Student: The target is an AlpA family phage regulatory protein from Sphaerotilus, and the binder is an antibody Fv.
Target sequence: MVSNTHPQATATPAPAEAKPDRLIRLAEVETLTGLKKSSLYNLLRAGKFVKPVRLSSRCTAWSYAAVQAWIQARITEAEAQQ
Starting heavy-chain and light-chain: VH: EVQLQQSGPELVKPGASVKMSCKASGYMFLVHPMHWVKQKPGQGLEWIGYIRILYEETKYNEKFKGKATLTSDKSSSTAYMELSSLTSEDSAVYYCARGLAFDYWGQGTLVTVSA VL: DIVMTQSPATLSVTPGDRVSLSCRASQSVDKRLHWYRQKSHESPRLLIKYATRRDSGIPSRFSGSGSGSDFTLSINSVEPEDVGVYYCQNTYSEPLTFGSGTKLEIK

This is the structural model for those sequences.
Amino acid sequence: MVSNTHPQATATPAPAEAKPDRLIRLAEVETLTGLKKSSLYNLLRAGKFVKPVRLSSRCTAWSYAAVQAWIQARITEAEAQQ
Amino acid sequence: EVQLQQSGPELVKPGASVKMSCKASGYMFLVHPMHWVKQKPGQGLEWIGYIRILYEETKYNEKFKGKATLTSDKSSSTAYMELSSLTSEDSAVYYCARGLAFDYWGQGTLVTVSA
Amino acid sequence: DIVMTQSPATLSVTPGDRVSLSCRASQSVDKRLHWYRQKSHESPRLLIKYATRRDSGIPSRFSGSGSGSDFTLSINSVEPEDVGVYYCQNTYSEPLTFGSGTKLEIK
Repeated sequence: MVSNTHPQATATPAPAEAKPDRLIRLAEVETLTGLKKSSLYNLLRAGKFVKPVRLSSRCTAWSYAAVQAWIQARITEAEAQQ
Repeated sequence: EVQLQQSGPELVKPGASVKMSCKASGYMFLVHPMHWVKQKPGQGLEWIGYIRILYEETKYNEKFKGKATLTSDKSSSTAYMELSSLTSEDSAVYYCARGLAFDYWGQGTLVTVSA
Repeated sequence: DIVMTQSPATLSVTPGDRVSLSCRASQSVDKRLHWYRQKSHESPRLLIKYATRRDSGIPSRFSGSGSGSDFTLSINSVEPEDVGVYYCQNTYSEPLTFGSGTKLEIK
């Protein structure tokens, strides 16, 4: 469990260090999030999911780093409710 | 180590605008909202608004709509606040603070609006 | 807007004293109430989040209690370094309002 409240001697990783990002397609997004296409697109229409990168008229992808950040934000929000 | 490093003090004239920065490090910038807080000398704290960086969503205290504009740059992990049409009432220290419970704060940016 | 009323405005104490600072919300904020200390010429520091949870690195002499609209920050043995202004903050609803502060002084 990652806590967002450690102002000094923290064990929090330094995720701001740039690891190379990569583009991922819908199937991998579904695997990472555990959500199906319809749920992801409902969230996207509501402005509650990562905006995709349109590579062509028929090729849509997402930033892996942004999808991971979205997942962590959901976990953080759930922990704040307890 | 989580750190929020704010830009240096600003001395500006009435009617001008100023844009200050808050550079984040030591955490996933996109995960946490960034809030901005005003403190006039010798006075309390007043919430200006936030930006949820992942969604590019801003919310403002009604008192600061039209005064403050919040933006961010994901590639540099930096949040910005621009204050417009400055008056002496805008002279204050401005803080950035992250998260749902403001667990980390920048060191503050002093803005002095001189007549 | 939810008004956060803090009392007393100033508290003068001797090191070692037990003190309690009050924060009352004009309507329920559930447990979305946070406490900060601001030392002179410094930015605020989170002490207690969600009414009762100490932030990491905060000494155990600090504790928070309450829910709904009445909240208390307690310091069971004040130390000289605790001088500063203490703020409570609502994050239940926007705008995210702060109380006017309690100034803690050492005699």
What is this target, and where on it does the binder sit?

Tutor: AlpA-type proteins are small regulators of gene expression, and the sequence shown may be a single domain. The site combines helical residues between A66 and Q81 with a loop, G47 to V50, and the chain end at Q82. It is mixed ground: small alanines, the broad aromatic W70, basic K48 and R74, and acidic E77 and E79. Structures and outcomes alike are computed here, not measured, so read every effect on binding as a prediction from models. Residues are counted straight along each chain. The starting design's modelled placement is too uncertain to read contacts from.

Student: The first variant carries two edits, heavy-chain Y55L in CDR-H2 and heavy-chain L100Y in CDR-H3. How is binding affected by them?

Tutor: Positively, by prediction: the gain is plain, and both edits are carried forward in the running best. L55 now lies against target K48 and F49, while Y100 rests on target T76, E77 and A80. Leucine offers F49 a greasy partner, and tyrosine gives the helix a broad ring, which may be why the pair helps. With no trustworthy "before" picture, the credit can't be divided.

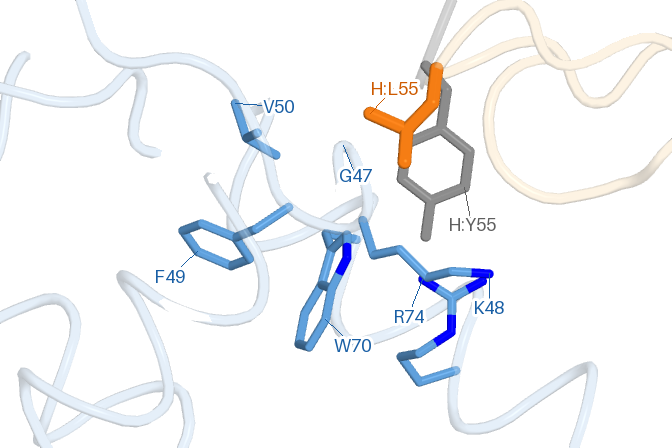
Heavy-chain Y55L near target K48, F49 and W70, with the old side chain in gray, the new one in orange and the target's residues in blue. In every panel, a dashed line is a polar contact in that particular model; the text goes by what most predictions agree on, which may be fewer bonds.

Student: Now heavy-chain Y100R, at that same CDR-H3 position. Predict the consequence for target engagement.

Tutor: Probably much weaker engagement, so Y100 stays. The tyrosine had been packing on target T76, E77 and A80; with arginine, the model no longer settles on a placement that can be trusted. Arginine's charge could in principle suit E77, but it lacks an aromatic ring, and losing that ring is a plausible cause.

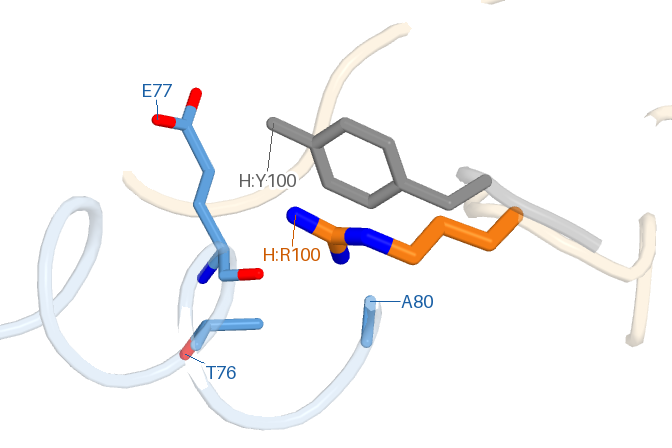
Heavy-chain Y100R beside target T76, E77 and A80.

Student: Turning to the light-chain, characterise the effect of Y50K, in CDR-L2, on binding to the target.

Tutor: Favourable: binding is predicted to improve plainly, and K50 joins the running best. Y50 had hydrogen-bonded to the backbone of target A80 and packed on that residue. K50 does the same and extends both kinds of contact to target Q82. A long, flexible, polar side chain probably suits this exposed chain end, where backbone groups are there to be bonded.

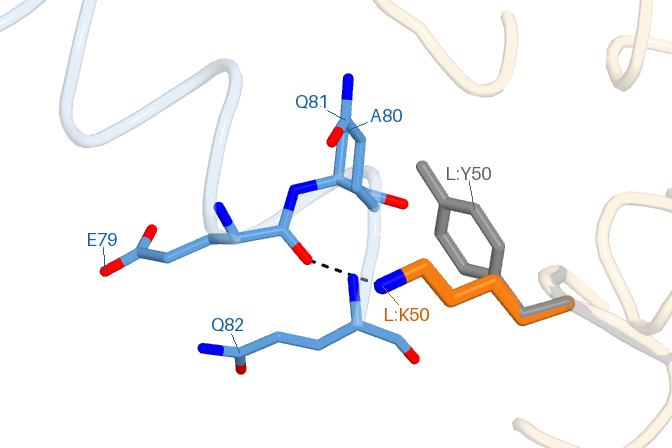
Light-chain Y50K near target A80 and Q82, with the old binder laid onto the new pose.

Student: Next come heavy-chain H32K, in CDR-H1, and heavy-chain L55F, in CDR-H2, made together. Is this a neutral change as far as binding goes?

Tutor: No, it's detrimental, and by a large margin in the prediction; neither edit is kept. Yet the local contacts look healthy. F55 still covers target K48 and F49 and adds W70, and K32 grazes T76 just as H32 did. The whole pose shifts, though: heavy-chain M28 gains A69, heavy-chain L54 loses it, and light-chain K50 loses its hydrogen bond to the A80 backbone. Those losses may outweigh the added aromatic contact, but the two edits can't be separated.

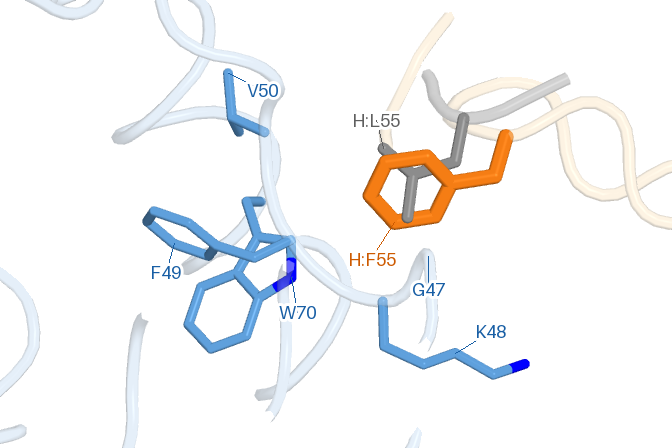
Heavy-chain L55F near target K48, F49 and W70.

Student: Light-chain D30G removes a charge from CDR-L1. Is it correct to say that this variant outperforms the running best in binding the target?

Tutor: Incorrect; performance is predicted to be on par, and the running best keeps D30. Neither D30 nor G30 holds a steady contact with the target, which fits the small effect. The pose does move, and light-chain K50 no longer packs on A80, but that seems to cost little here.

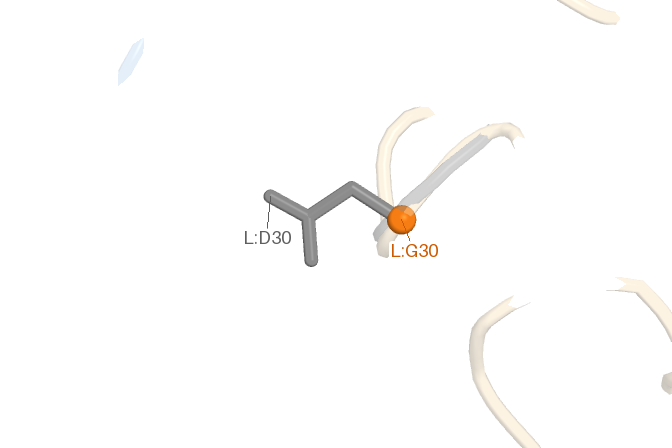
Light-chain D30G, with the old binder laid onto the new pose and no target residue close enough to be drawn.

Student: How does heavy-chain M28N, in CDR-H1, look for binding?

Tutor: Promising: binding is predicted to improve plainly, so N28 enters the running best. The contacts don't explain it. M28 packed on target Q72, whereas N28 only brushes A69, and in the shifted pose heavy-chain V31 gives up A73. On paper that is less contact, not more, so the cause stays open.

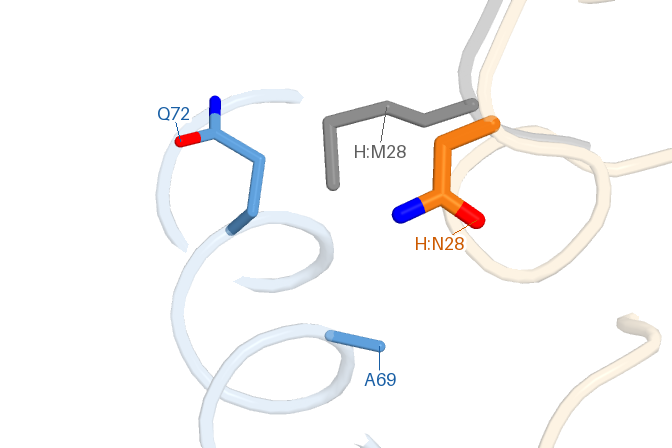
Heavy-chain M28N near target A69 and Q72.

Student: The following variant pairs heavy-chain L54F, in CDR-H2, with light-chain R32L, in CDR-L1. How is binding affected?

Tutor: Negatively, and severely, according to the prediction; both edits are dropped. L54 had been nestled against target A66, A69 and W70, and light-chain R32 had packed on Q81. In the variant neither position can be read with any trust. Phenylalanine may be too bulky beside those small alanines, but the pair alone can't show which edit does the harm.

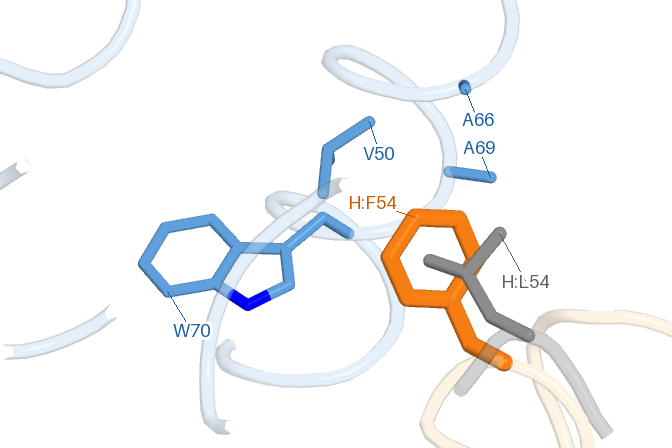
Heavy-chain L54F near target A66, A69 and W70.

Student: Heavy-chain L55R puts a positive charge at the CDR-H2 position facing the loop. Predict the consequence for target engagement.

Tutor: Probably far weaker engagement, so L55 stays. Leucine packed on target K48 and F49. Arginine packs on G47 and F49 and hydrogen-bonds to the F49 backbone, but it no longer packs on K48, and the pose shifts. Bringing positive charge towards a lysine is a likely drawback, one that the new hydrogen bond doesn't appear to offset.

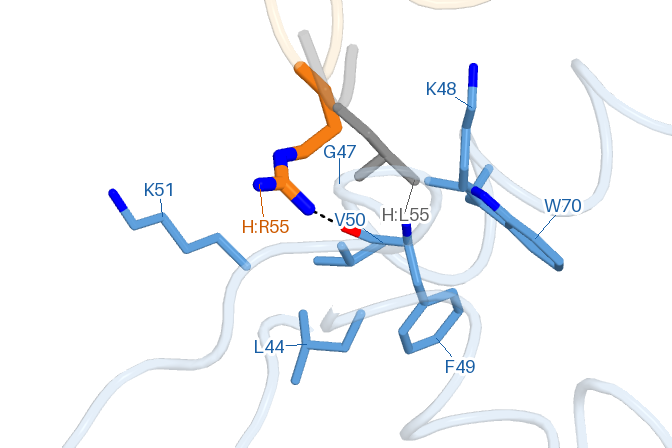
Heavy-chain L55R near target G47, K48 and F49.

Student: Back to the neighbouring residue: characterise the effect of heavy-chain L54W, made alone, on binding to the target.

Tutor: Unfavourable: binding is predicted to suffer badly, and L54 is retained. The leucine's packing on target A66, A69 and W70 gives way to a placement too uncertain to interpret. Tryptophan is far larger than leucine, so crowding against the alanines is a reasonable inference. Because this edit stands alone, the predicted loss belongs to it.

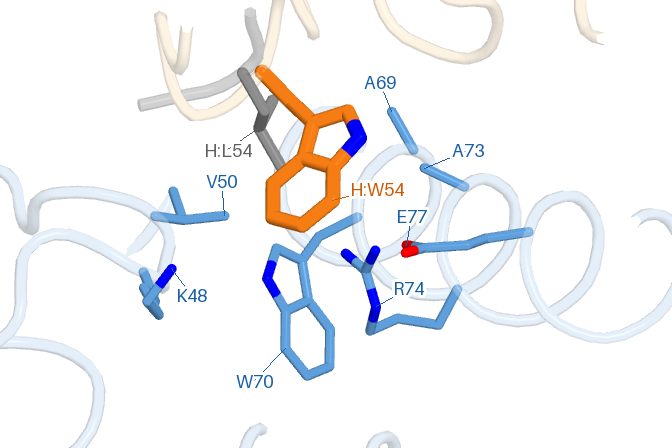
Heavy-chain L54W near target A69, W70 and A73.

Student: Heavy-chain N28M and heavy-chain L55Y together put the starting residues back at both positions. Is that a neutral change as far as binding goes?

Tutor: No, it's detrimental, with a large predicted loss, and the running best keeps N28 and L55. M28 packs on target A69, which N28 barely reached. Y55 packs on K48 and W70 and hydrogen-bonds to W70 and to the K48 backbone, but no longer packs on F49. As the pose shifts, heavy-chain L54 loses A69 and heavy-chain R52 ends up near K48, where two positive charges should repel. Those changes may outweigh the new bonds; how much each edit contributes is unknown.

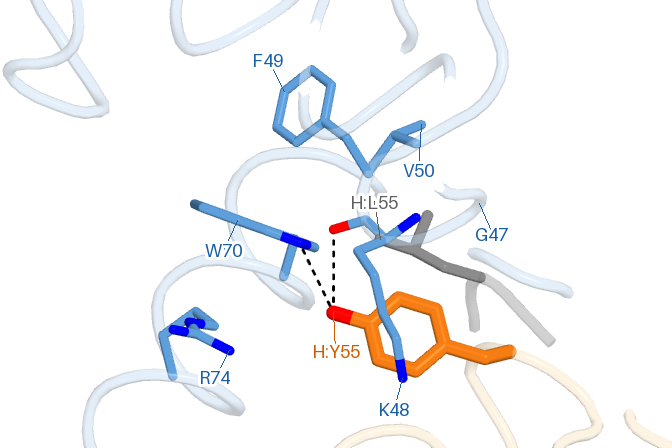
Heavy-chain L55Y near target K48, F49 and W70.

Student: What about heavy-chain L55F combined with heavy-chain E57Y, both in CDR-H2? Is it correct to say that this variant outperforms the running best in binding the target?

Tutor: Incorrect; it is predicted to underperform by a wide margin, and neither edit is adopted. F55 again covers target K48 and F49 and adds W70. But E57 had formed a salt bridge, a pairing of opposite charges, with K48, and Y57 has no steady contact. The pose shifts too, and heavy-chain L54 loses A69. Giving up the charge pairing is a plausible part of the cost, though L55F could share the blame.

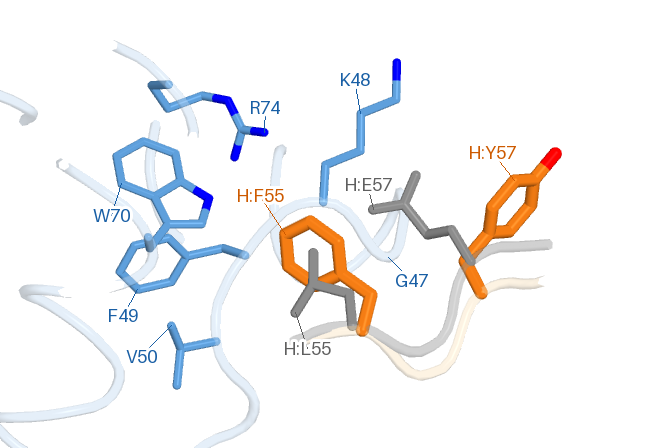
Heavy-chain L55F and E57Y near target K48, F49 and W70.

Student: How does heavy-chain R52Y, also in CDR-H2, look for binding?

Tutor: Poor; binding is predicted to deteriorate, plainly though not drastically, so R52 stays. R52 has a mixed position: it forms a salt bridge with target E77 but sits close to the like charge of R74. Y52 instead packs on A73 and hydrogen-bonds to R74, and heavy-chain V31 gains A73 in the shifted pose. Since contacts are gained and binding still drops, the lost pairing with E77 probably matters more.

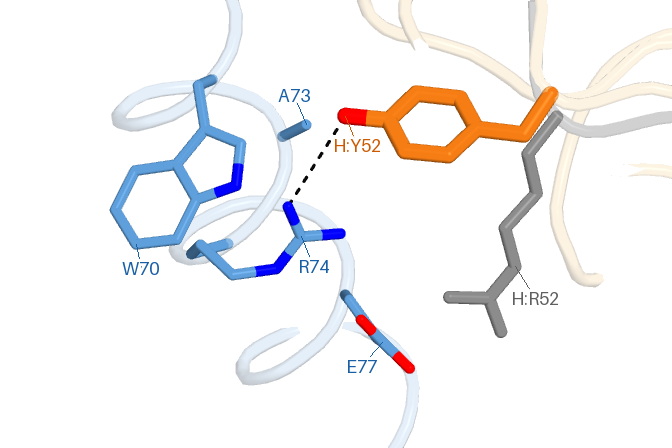
Heavy-chain R52Y near target A73, R74 and E77.

Student: Then heavy-chain V31D, in CDR-H1, with light-chain K50R, in CDR-L2. How is binding affected?

Tutor: Negatively, with a large predicted loss, and both edits are rejected. V31 had packed on target A69 and Q72, and light-chain K50 had hydrogen-bonded to the E79 backbone. Neither replacement has a placement worth trusting. Swapping a greasy valine for a charged aspartate beside A69 is a likely problem, but K50R can't be cleared, even though it keeps the positive charge.

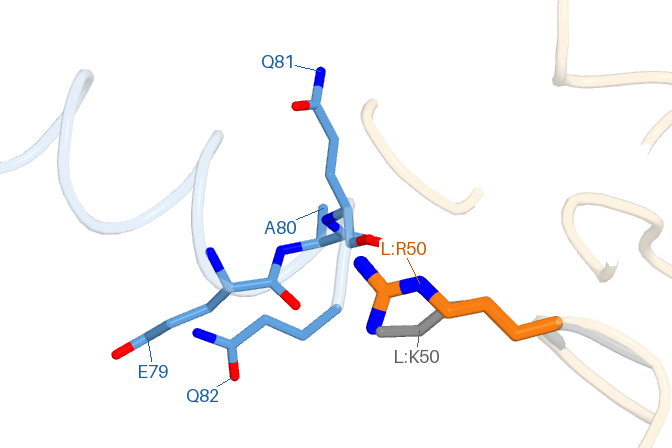
Light-chain K50R near target E79, A80 and Q82, with the variant laid onto the earlier design's pose.

Student: Light-chain R32Q, in CDR-L1, trades a charged side chain for a neutral polar one. Predict the consequence for target engagement.

Tutor: Probably no real change in engagement, and the running best keeps R32. The arginine packed on target Q81; the glutamine only skims A80 and Q81, and light-chain K50 loses its hydrogen bond to the E79 backbone. Contact thins without a predicted penalty, which suggests that the positive charge at 32 isn't essential.

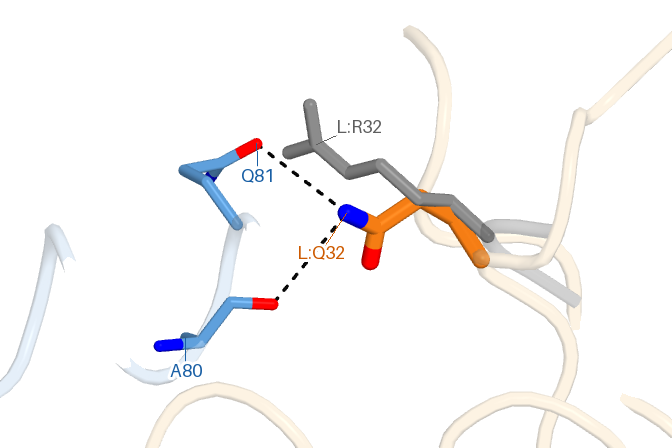
Light-chain R32Q near target A80 and Q81.

Student: Characterise the effect of heavy-chain N28D, in CDR-H1, on binding to the target.

Tutor: Unfavourable: binding is predicted to suffer plainly, so N28 remains. It had only touched target A69 lightly, while D28 forms a salt bridge with K19. That pairing comes with a shifted pose, and the contacts don't show why the exchange is a poor one.

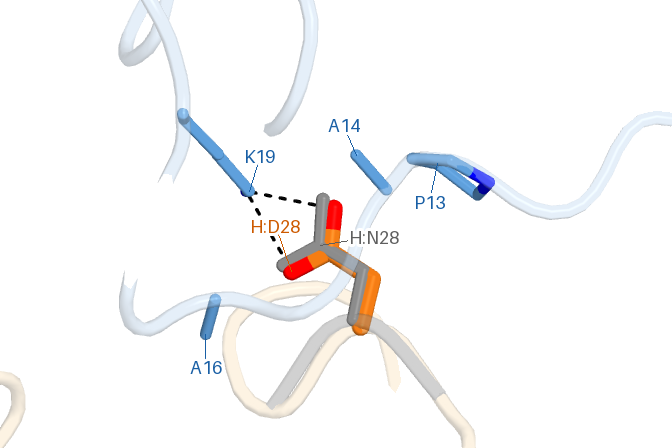
Heavy-chain N28D near target K19, with the old binder laid onto the new pose.

Student: Which design stands at the end?

Tutor: The one carrying heavy-chain M28N, Y55L and L100Y with light-chain Y50K. It is predicted to bind far better than the start, though its modelled interface earns only moderate confidence.
Final heavy-chain and light-chain: VH: EVQLQQSGPELVKPGASVKMSCKASGYNFLVHPMHWVKQKPGQGLEWIGYIRILLEETKYNEKFKGKATLTSDKSSSTAYMELSSLTSEDSAVYYCARGYAFDYWGQGTLVTVSA VL: DIVMTQSPATLSVTPGDRVSLSCRASQSVDKRLHWYRQKSHESPRLLIKKATRRDSGIPSRFSGSGSGSDFTLSINSVEPEDVGVYYCQNTYSEPLTFGSGTKLEIK

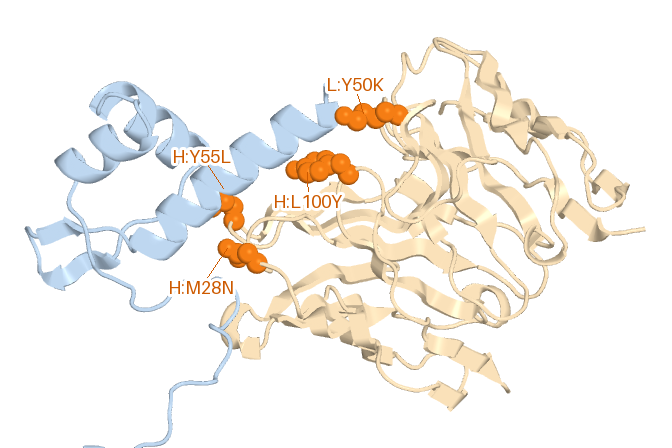
The whole final complex, with the target in pale blue, the binder in pale orange, and the side chains that differ from the start as orange spheres.

Student: So what does this target want from a binder?

Tutor: The predictions favor a compact, greasy centre on the heavy-chain. Position 54 wants leucine against A66, A69 and W70; tryptophan is disfavored there, and phenylalanine is suspect. Position 55 also favors leucine, on K48 and F49; arginine fares badly, while phenylalanine and tyrosine failed only in company with other edits. V31 and L30 add greasy contact with A69, and aspartate at 31 is doubtful.

Around that centre, charge should match the target: R52 with E77, and probably E57 with K48. Y100 supplies an aromatic ring for T76, E77 and A80, where arginine is a poor substitute. Position 28 favors neutral, polar asparagine over methionine or aspartate, for reasons the contacts leave unclear.

On the light-chain, lysine at 50 suits the backbone near the chain end, while positions 30 and 32 tolerate the single edits D30G and R32Q. Above all, avoid judging an edit by its own new contacts: several variants gain some locally, yet are predicted to bind worse once the pose shifts.